Designing an antibody against the UPF0122 protein LIP_1627

The binder covers a patch of LIP_1627, a UPF0122 protein from Bacillota, made of short helices and a connecting loop. Aromatic and aliphatic side chains lie there alongside acidic residues and arginines.

Target sequence, possibly one domain of the protein: MEMGLLYDSYGELLTEKQRRFFELYFLDDLSLGEIADQFAVSRQAVYDILRRSQNTLERMEAKLGLVAAERARAGRLASLMTDAERLVQALADPASGSPEARRAAEAVRRGLEGLRSLERADAGGGAAGGLRTSE

Starting antibody Fv: VH: EVQLQQSGPELVKPGASVKMSCKASGYDFTDYNMHWVKQKPGQGLEWIGYIAPPFGATKYNEKFKGKATLTSDKSSSTAYMELSSLTSEDSAVYYCARNRTKGYWGQGTLVTVSA VL: DIVMTQSPATLSVTPGDRVSLSCRASQSVGNYLHWYRQKSHESPRLLIKYANTLESGIPSRFSGSGSGSDFTLSINSVEPEDVGVYYCQNAYRSGITFGSGTKLEIK

Predicted structure:
Amino acid sequence: MEMGLLYDSYGELLTEKQRRFFELYFLDDLSLGEIADQFAVSRQAVYDILRRSQNTLERMEAKLGLVAAERARAGRLASLMTDAERLVQALADPASGSPEARRAAEAVRRGLEGLRSLERADAGGGAAGGLRTSE
Amino acid sequence: EVQLQQSGPELVKPGASVKMSCKASGYDFTDYNMHWVKQKPGQGLEWIGYIAPPFGATKYNEKFKGKATLTSDKSSSTAYMELSSLTSEDSAVYYCARNRTKGYWGQGTLVTVSA
Amino acid sequence: DIVMTQSPATLSVTPGDRVSLSCRASQSVGNYLHWYRQKSHESPRLLIKYANTLESGIPSRFSGSGSGSDFTLSINSVEPEDVGVYYCQNAYRSGITFGSGTKLEIK
């Protein structure tokens, strides 16, 4: 499980110090020694804080499964969007289907687009940086 | 002095897998992440991912998820990369490099995928 | 992903020329930008780290400038040994990307 994805879902369950060390180590690629020097603590103390942070995040995913569920939903929506777009294109020619079929296909596509938009908004935005989004 | 010594060249058939190594010396292996970079002949550099030795955490470029698997062995100060389901597109030199600044590079491992 | 655009693709110069190589990021990367030179059949070599810090052992004719999204590598007086391909690398967090490179040639 990617630590960044866990952090996006559960990072607020960490203490401020745990979040800071996590970001420096896992996101900013600082070494244990560099973090230790910056905070005037031992390398072992940094390691211990990171280990506890990792265990907390993993334990939460084991209980709640939010990351796994989000991936599964996104995959299913992507498949359905592909199928819906294919159907809309197949019905674009008036000779290929009834007006009722075309209206129904378009309604399905809009509904799936709406669901996908809700999933992105609930994930805390789509910003390119930071851990709060899986980007 | 810091050195990254990579394993020798590999000639492999399509569909096979290959595992290469990067042995680090001259520093504490767990102090820095190990990065991997691909370079096809006559082309530019492409970042594959990194491994964080103390925790075994990995990060991959999306293009290489499912293709590359990064592991390490702290006791031998060695990082490994395995490439699976090889095709001609995987023929390249593969470098290990220490940390995101990449101040130290291995000499590269040439992988040739030949029918 | 942050796209790194390098220009020019190829630069042909005479020894002694002053040259500038451009690297542009699609988003701000602060000063987390590094420059490398790769000579034929060699591993890349770090020249400049954090936009403007010269790596130990690199000649002082190399310098770096810029921040945010626009960066420049300068060589004050090109020497024949400077032939090679120059790459910039975005190192902002885990979004690592390389530019496509600038090939430096001697006329």

H: and L: mark the binder's heavy and light chains, and residues without a prefix are the target's. Numbering runs sequentially along each chain and follows no antibody scheme. All structures and binding changes here are computed, and none has been checked by experiment. Each step is made on, and compared with, the current lead, initially the starting design.

1. Q: What does H:Ala52→Pro do in CDR-H2? A: Predicted binding is about the same, so alanine stays. Proline keeps the contact with Tyr25 and reaches Phe26, while H:Asn33 gains a hydrogen bond to the Tyr25 backbone. The ring seems to fit this aromatic patch without adding much.

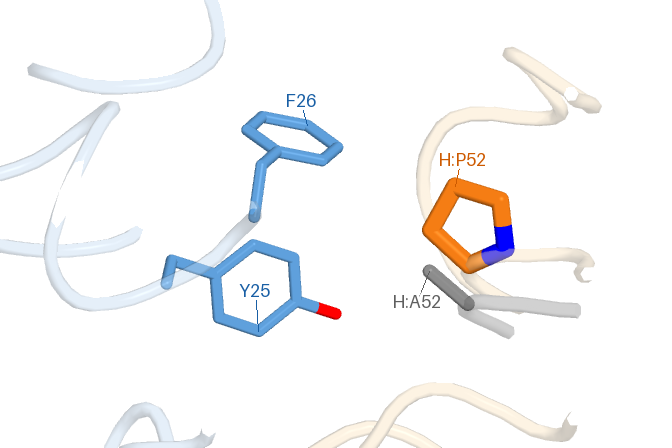
H:Ala52→Pro beside Tyr25 and Phe26, with the old side chain gray, the new one orange and target residues blue. Dashes in these pictures mark polar contacts in a single prediction; the text goes by what most predictions agree on, which may be fewer bonds.

2. Q: How does H:Tyr32→Trp/H:Phe55→His, in CDR-H1 and CDR-H2, fare? A: It is predicted to bind worse and is dropped. H:Tyr32 rested against Ser31, and H:Phe55 sat among Tyr25, Phe26, Tyr47, Leu50 and Arg51. The variant cannot be placed reliably. Histidine may be too polar for that largely hydrophobic pocket, or tryptophan too bulky beside Ser31.

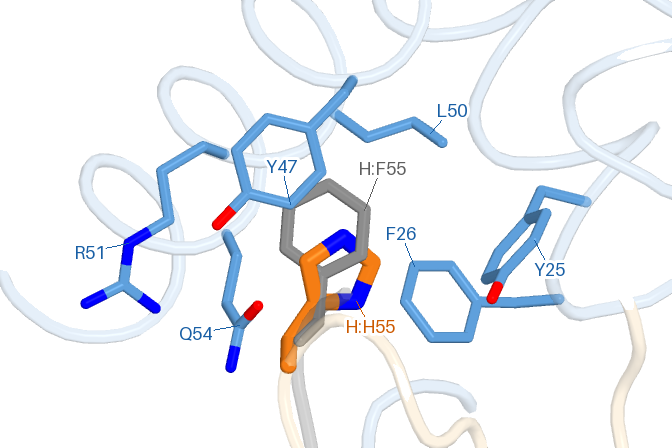
H:Phe55→His with Tyr25, Phe26, Tyr47, Leu50, Arg51 and Gln54.

3. Q: What about H:Tyr32→His alone? A: This design is predicted to bind better and becomes the current lead. Histidine keeps the Ser31 contact, and the H:Phe55 backbone gains a hydrogen bond to Gln54. A smaller ring may let the heavy chain settle more comfortably.

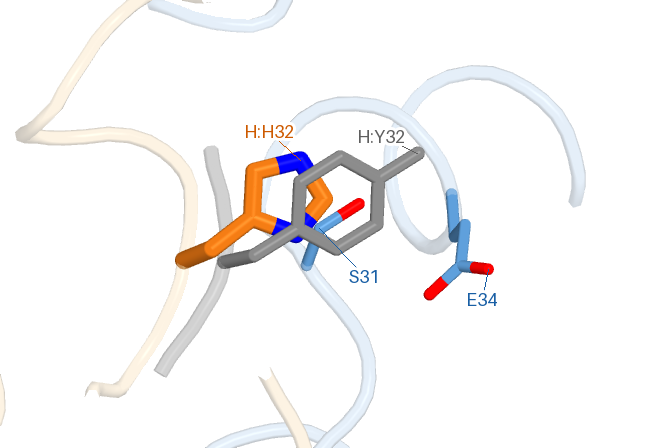
H:Tyr32→His near Ser31 and Glu34.

4. Q: Does L:Ser94→Gly in CDR-L3 change anything? A: Predicted binding hardly moves, and the lead stands. Serine and glycine both just graze Leu27, so the hydroxyl appears to contribute little. A new hydrogen bond from the H:Pro54 backbone to Arg51 brings no evident benefit.

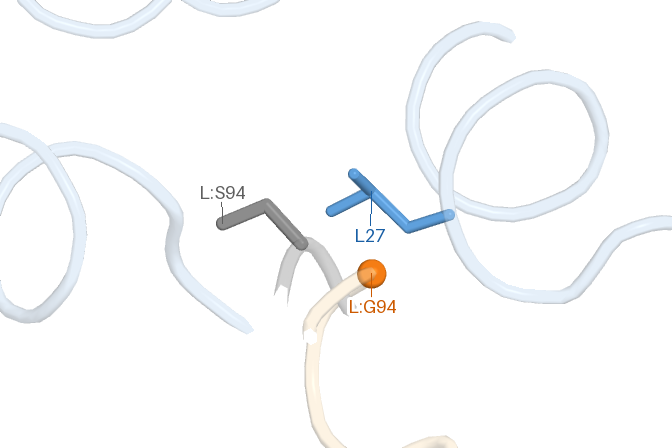
L:Ser94→Gly near Leu27, with the old binder overlaid on the new pose.

5. Q: What follows from H:Arg100→Glu/L:Tyr92→Leu, in the two CDR3 loops? A: The pair is predicted to bind worse and is set aside. H:Arg100 lay against Asp29 and hydrogen-bonded to it through its backbone, whereas glutamate only brushes Glu34. An acid may be unwelcome among these carboxylates. Neither residue at L:92 holds a lasting target contact, but that substitution could also matter.

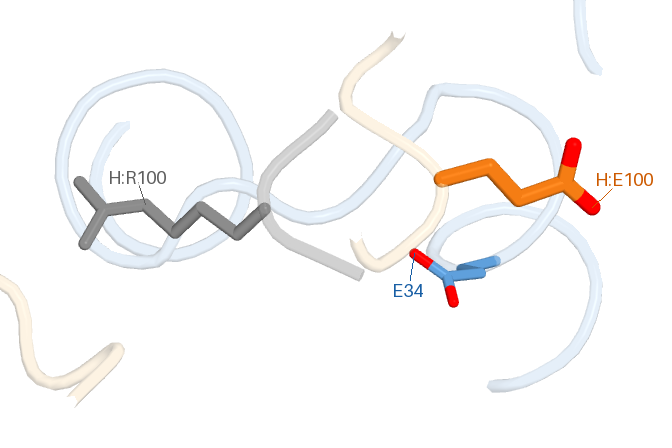
H:Arg100→Glu near Glu34, with the old binder overlaid on the new pose.

6. Q: How does H:Asp28→Asn play out in CDR-H1? A: The model has it binding worse, so aspartate remains. In the current lead, H:Asp28 forms a salt bridge with Arg43, which asparagine scarcely reaches. The two side chains are similar in shape, making the lost charge the likely cause.

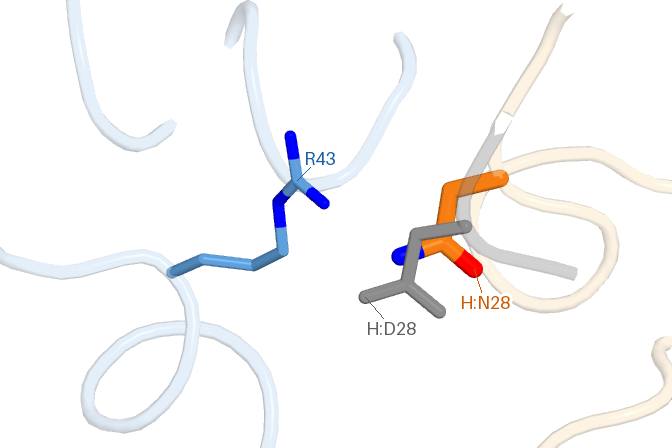
H:Asp28→Asn beside Arg43.

7. Q: What happens with H:Phe55→Ile/L:Arg93→Lys, in CDR-H2 and CDR-L3? A: It is predicted to bind far worse and goes no further. Before, H:Phe55 filled its pocket and L:Arg93 formed a salt bridge with Glu23. Afterwards, no dependable binding arrangement emerges. Branched isoleucine may be a poor stand-in for a flat ring, though the lysine could share responsibility.

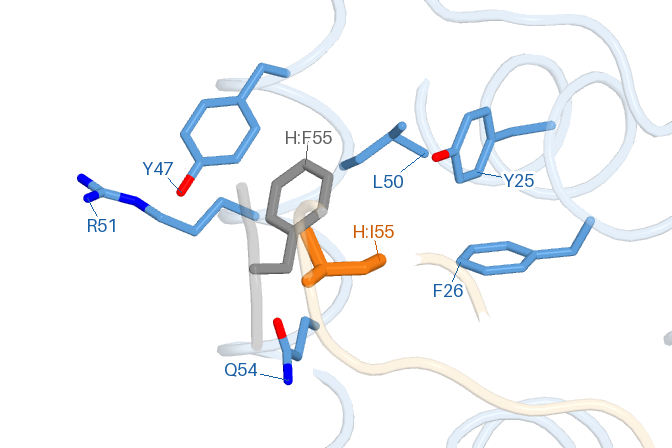
H:Phe55→Ile with Tyr25, Phe26, Tyr47, Leu50, Arg51 and Gln54.

8. Q: And H:Asp31→Val in CDR-H1? A: Far worse binding is predicted, and the lead is unchanged. H:Asp31 made a salt bridge with Arg43 and a backbone-to-backbone hydrogen bond with Leu32. With valine, the position of the antibody becomes uncertain. Valine cannot pair with arginine, and its branching might also disturb the backbone bond.

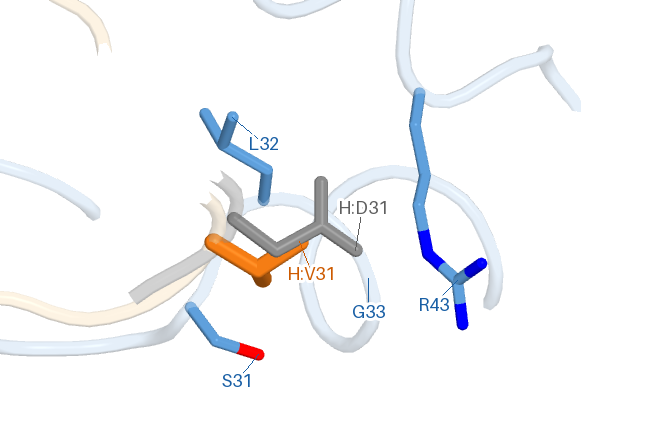
H:Asp31→Val with Ser31, Leu32, Gly33 and Arg43.

9. Q: What is the effect of L:Ser94→Pro? A: Proline is predicted to bind worse, so serine stays. The faint Leu27 contact disappears, although H:Asn33 gains packing against Asp29. Since glycine was tolerated, proline's rigid backbone, which lacks an amide hydrogen, is a more plausible culprit than the missing hydroxyl.

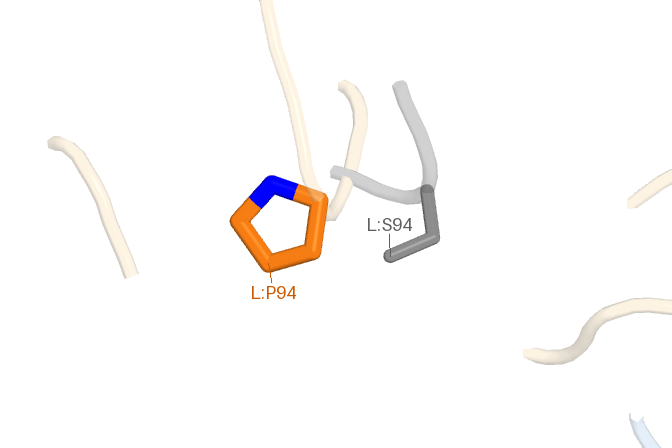
Close-up of L:Ser94→Pro, with no target residue near enough to draw.

10. Q: Where does H:Asn33→Ile/H:Thr101→Glu, in CDR-H1 and CDR-H3, take the design? A: It is predicted to bind better, and both substitutions carry forward. H:Asn33 hydrogen-bonded to Tyr25 and Asp29, while isoleucine lies against the rings of Tyr25 and Phe26. H:Thr101 had no consistent contact, but glutamate meets Glu34 despite their like charges. The H:Tyr60 backbone loses a hydrogen bond to Glu2. Hydrophobic packing could explain the gain, but neither substitution is tried alone.

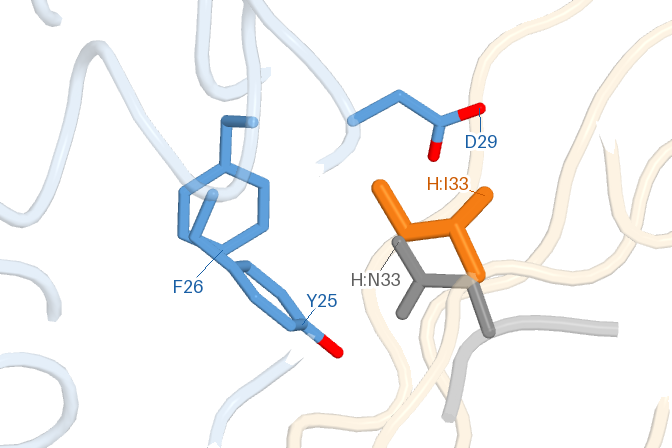
H:Asn33→Ile with Tyr25, Phe26 and Asp29.

11. Q: What comes of H:Thr58→Asn/L:Tyr32→Phe, in CDR-H2 and CDR-L1? A: There is no real change in predicted binding, and neither is kept. H:58 stays peripheral, its light touch shifting from Met1 and Glu2 to Glu2 and Met3. Phenylalanine at L:32 retains tyrosine's packing against Asp28 but loses the hydrogen bond, which therefore looks dispensable.

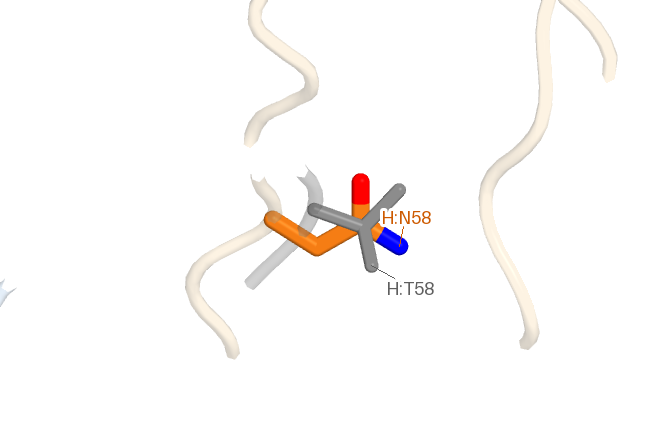
Close-up of H:Thr58→Asn, with no target residue within drawing range.

12. Q: How does L:Tyr32→Asp compare? A: It comes out level with the lead in predicted binding, and tyrosine remains. Both the packing and the hydrogen bond with Asp28 go, as does the L:Arg93 contact with Leu27. Meanwhile, L:Ser94 gains hydrogen bonds to the backbone of Phe26 and Leu27, which may compensate.

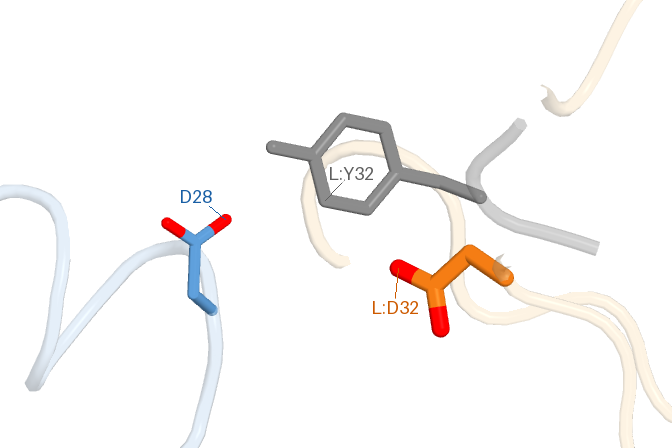
L:Tyr32→Asp near Asp28.

13. Q: What does L:Tyr92→Met do in CDR-L3? A: This variant is predicted to bind worse and is discarded. Neither side chain engages the target steadily, so the contacts offer no explanation. The result is a further reason not to pin step 5 on its glutamate alone.

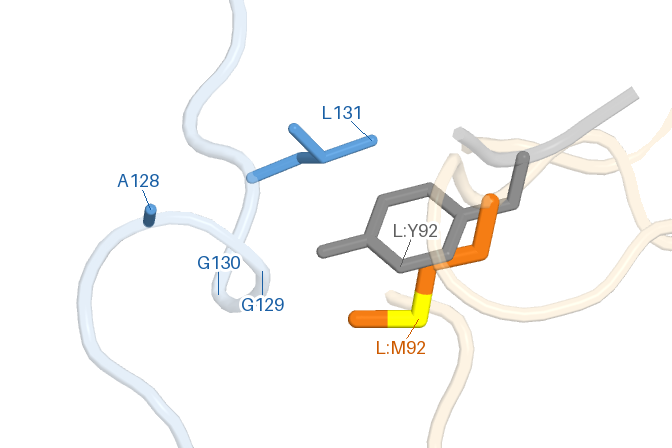
L:Tyr92→Met near Ala128, Gly129, Gly130 and Leu131.

14. Q: What about H:Arg100→Ser/L:Ser94→Gly? A: Together they are predicted to bind better, giving a new lead. H:100 shifts from Asp29 and Leu30 to Leu30 and Ser31. L:94, without a stable contact in the preceding lead, now makes a backbone-to-backbone hydrogen bond with Leu27. The H:Glu101 backbone gains a bond to Glu34, while the salt bridge from H:Asp28 to Arg43 is lost. Smaller residues may let both loops approach more closely. Glycine alone was neutral in step 4, but on an earlier lead, so the credit cannot be divided.

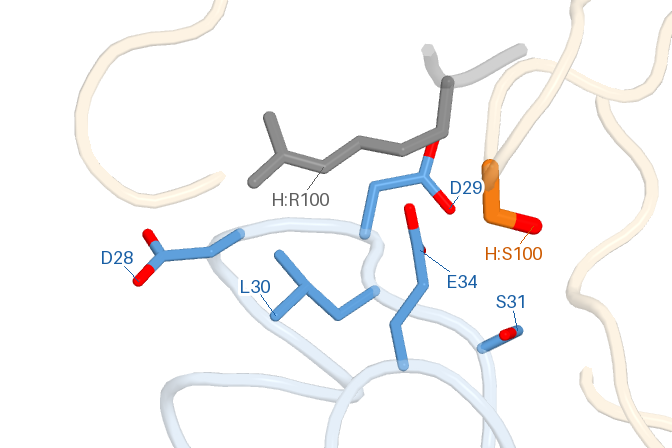
H:Arg100→Ser with Asp28, Asp29, Leu30, Ser31 and Glu34.

15. Q: Does H:Pro54→His/H:Asn99→Leu, in CDR-H2 and CDR-H3, make a difference? A: Binding is predicted to be much the same, so the lead holds. Histidine meets Tyr47 as proline did, and H:99 still only skims Asp29. New contacts from H:Phe55 to Leu32 and from H:Ser100 to Asp29 may offset the loss of the H:Glu101 backbone bond to Glu34.

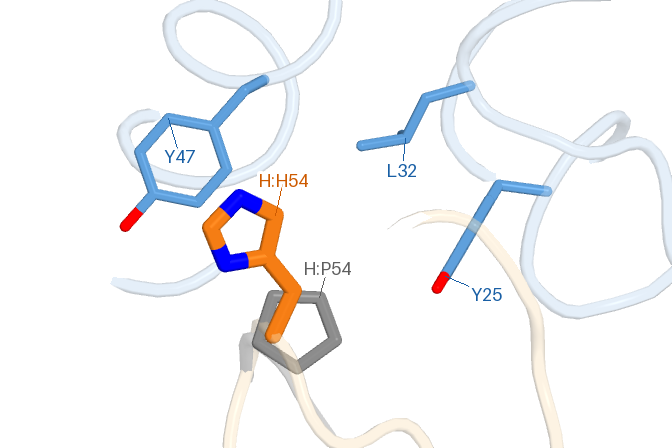
H:Pro54→His with Tyr25, Leu32 and Tyr47.

16. Q: How does H:Pro54→Ile/L:Tyr92→Ser turn out? A: The prediction is essentially unchanged, and the pair is not adopted. Isoleucine extends the Tyr47 contact to Tyr25 and Leu32, while L:92 gives up a marginal touch on Ala127. The H:Thr30 backbone bonds to Tyr25 and H:Ala52 reaches Phe26, but H:Phe55 loses its Tyr25 contact and its Gln54 bond. Packing seems to be redistributed with no net gain.

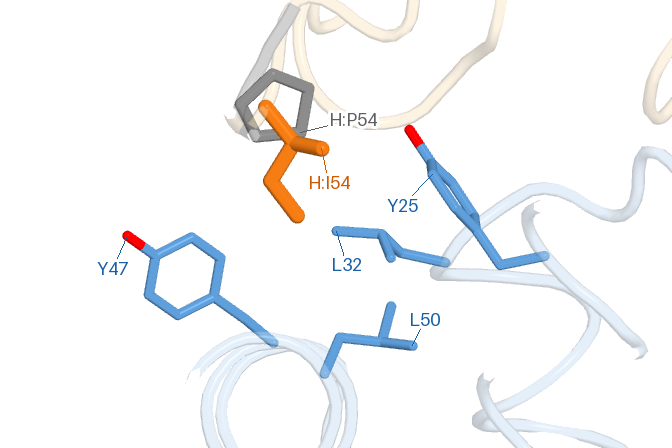
H:Pro54→Ile with Tyr25, Leu32, Tyr47 and Leu50.

17. Q: What does H:Phe55→Tyr do? A: It is predicted to bind far worse, so phenylalanine stays. The ring occupies the same pocket but loses contact with Gln54, backbone bond included. H:Ser100 leaves Leu30, and H:Glu101 loses its packing and bond with Glu34. Salt bridges from H:Asp28 to Arg43 and H:Lys102 to Glu34, plus an L:Arg93 contact with Arg132, do not make up for this. The added hydroxyl may fit the pocket poorly and shift the wider interface.

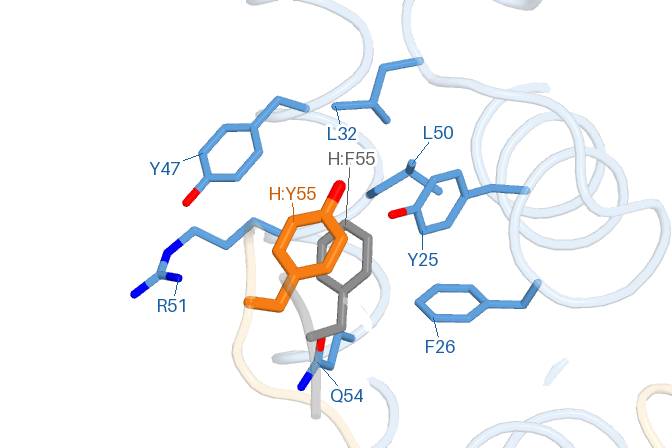
H:Phe55→Tyr with Tyr25, Phe26, Leu32, Tyr47, Leu50, Arg51 and Gln54.

The best design is the lead from step 14, carrying H:Tyr32→His/H:Asn33→Ile/H:Arg100→Ser/H:Thr101→Glu/L:Ser94→Gly. It is predicted to bind far better than the start, with moderate confidence in the modelled interface.

Final sequence: VH: EVQLQQSGPELVKPGASVKMSCKASGYDFTDHIMHWVKQKPGQGLEWIGYIAPPFGATKYNEKFKGKATLTSDKSSSTAYMELSSLTSEDSAVYYCARNSEKGYWGQGTLVTVSA VL: DIVMTQSPATLSVTPGDRVSLSCRASQSVGNYLHWYRQKSHESPRLLIKYANTLESGIPSRFSGSGSGSDFTLSINSVEPEDVGVYYCQNAYRGGITFGSGTKLEIK

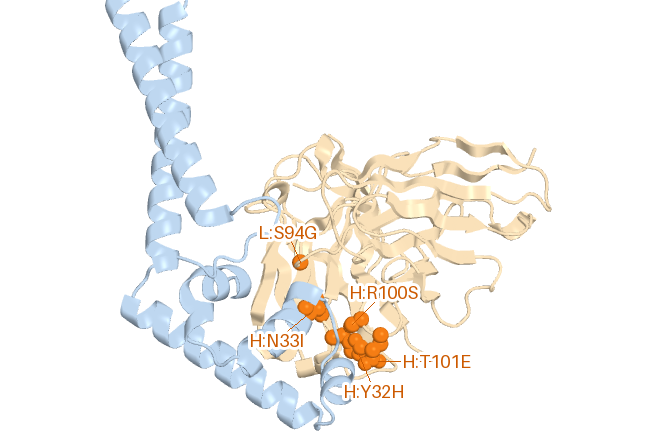
The final complex, with the target pale blue, the binder pale orange and side chains that differ from the start as orange spheres.

What does this target want from a binder? Above all, the predictions favor phenylalanine at H:55, in the pocket lined by Tyr25, Phe26, Tyr47, Leu50 and Arg51, and aspartate at H:31, facing Arg43. An acid at H:28 appears useful too, although the best design lacks its salt bridge. The favored design also retains the salt bridges from L:Arg93 to Glu23 and H:Lys65 to Glu2, neither tested alone.

Around these contacts, the predictions prefer compact histidine at H:32 beside Ser31. They favor hydrophobic isoleucine at H:33, against Tyr25, when combined with glutamate at H:101, which hydrogen-bonds to Ser31. They also favor small residues at H:100 and L:94 together, alongside the stretch from Leu27 to Ser31. H:52, H:54, H:58, H:99 and L:32 seem tolerant of the substitutions tried.

The predictions argue against replacing H:Phe55, even with tyrosine, against removing the acids that face Arg43, and against proline at L:94 or methionine at L:92.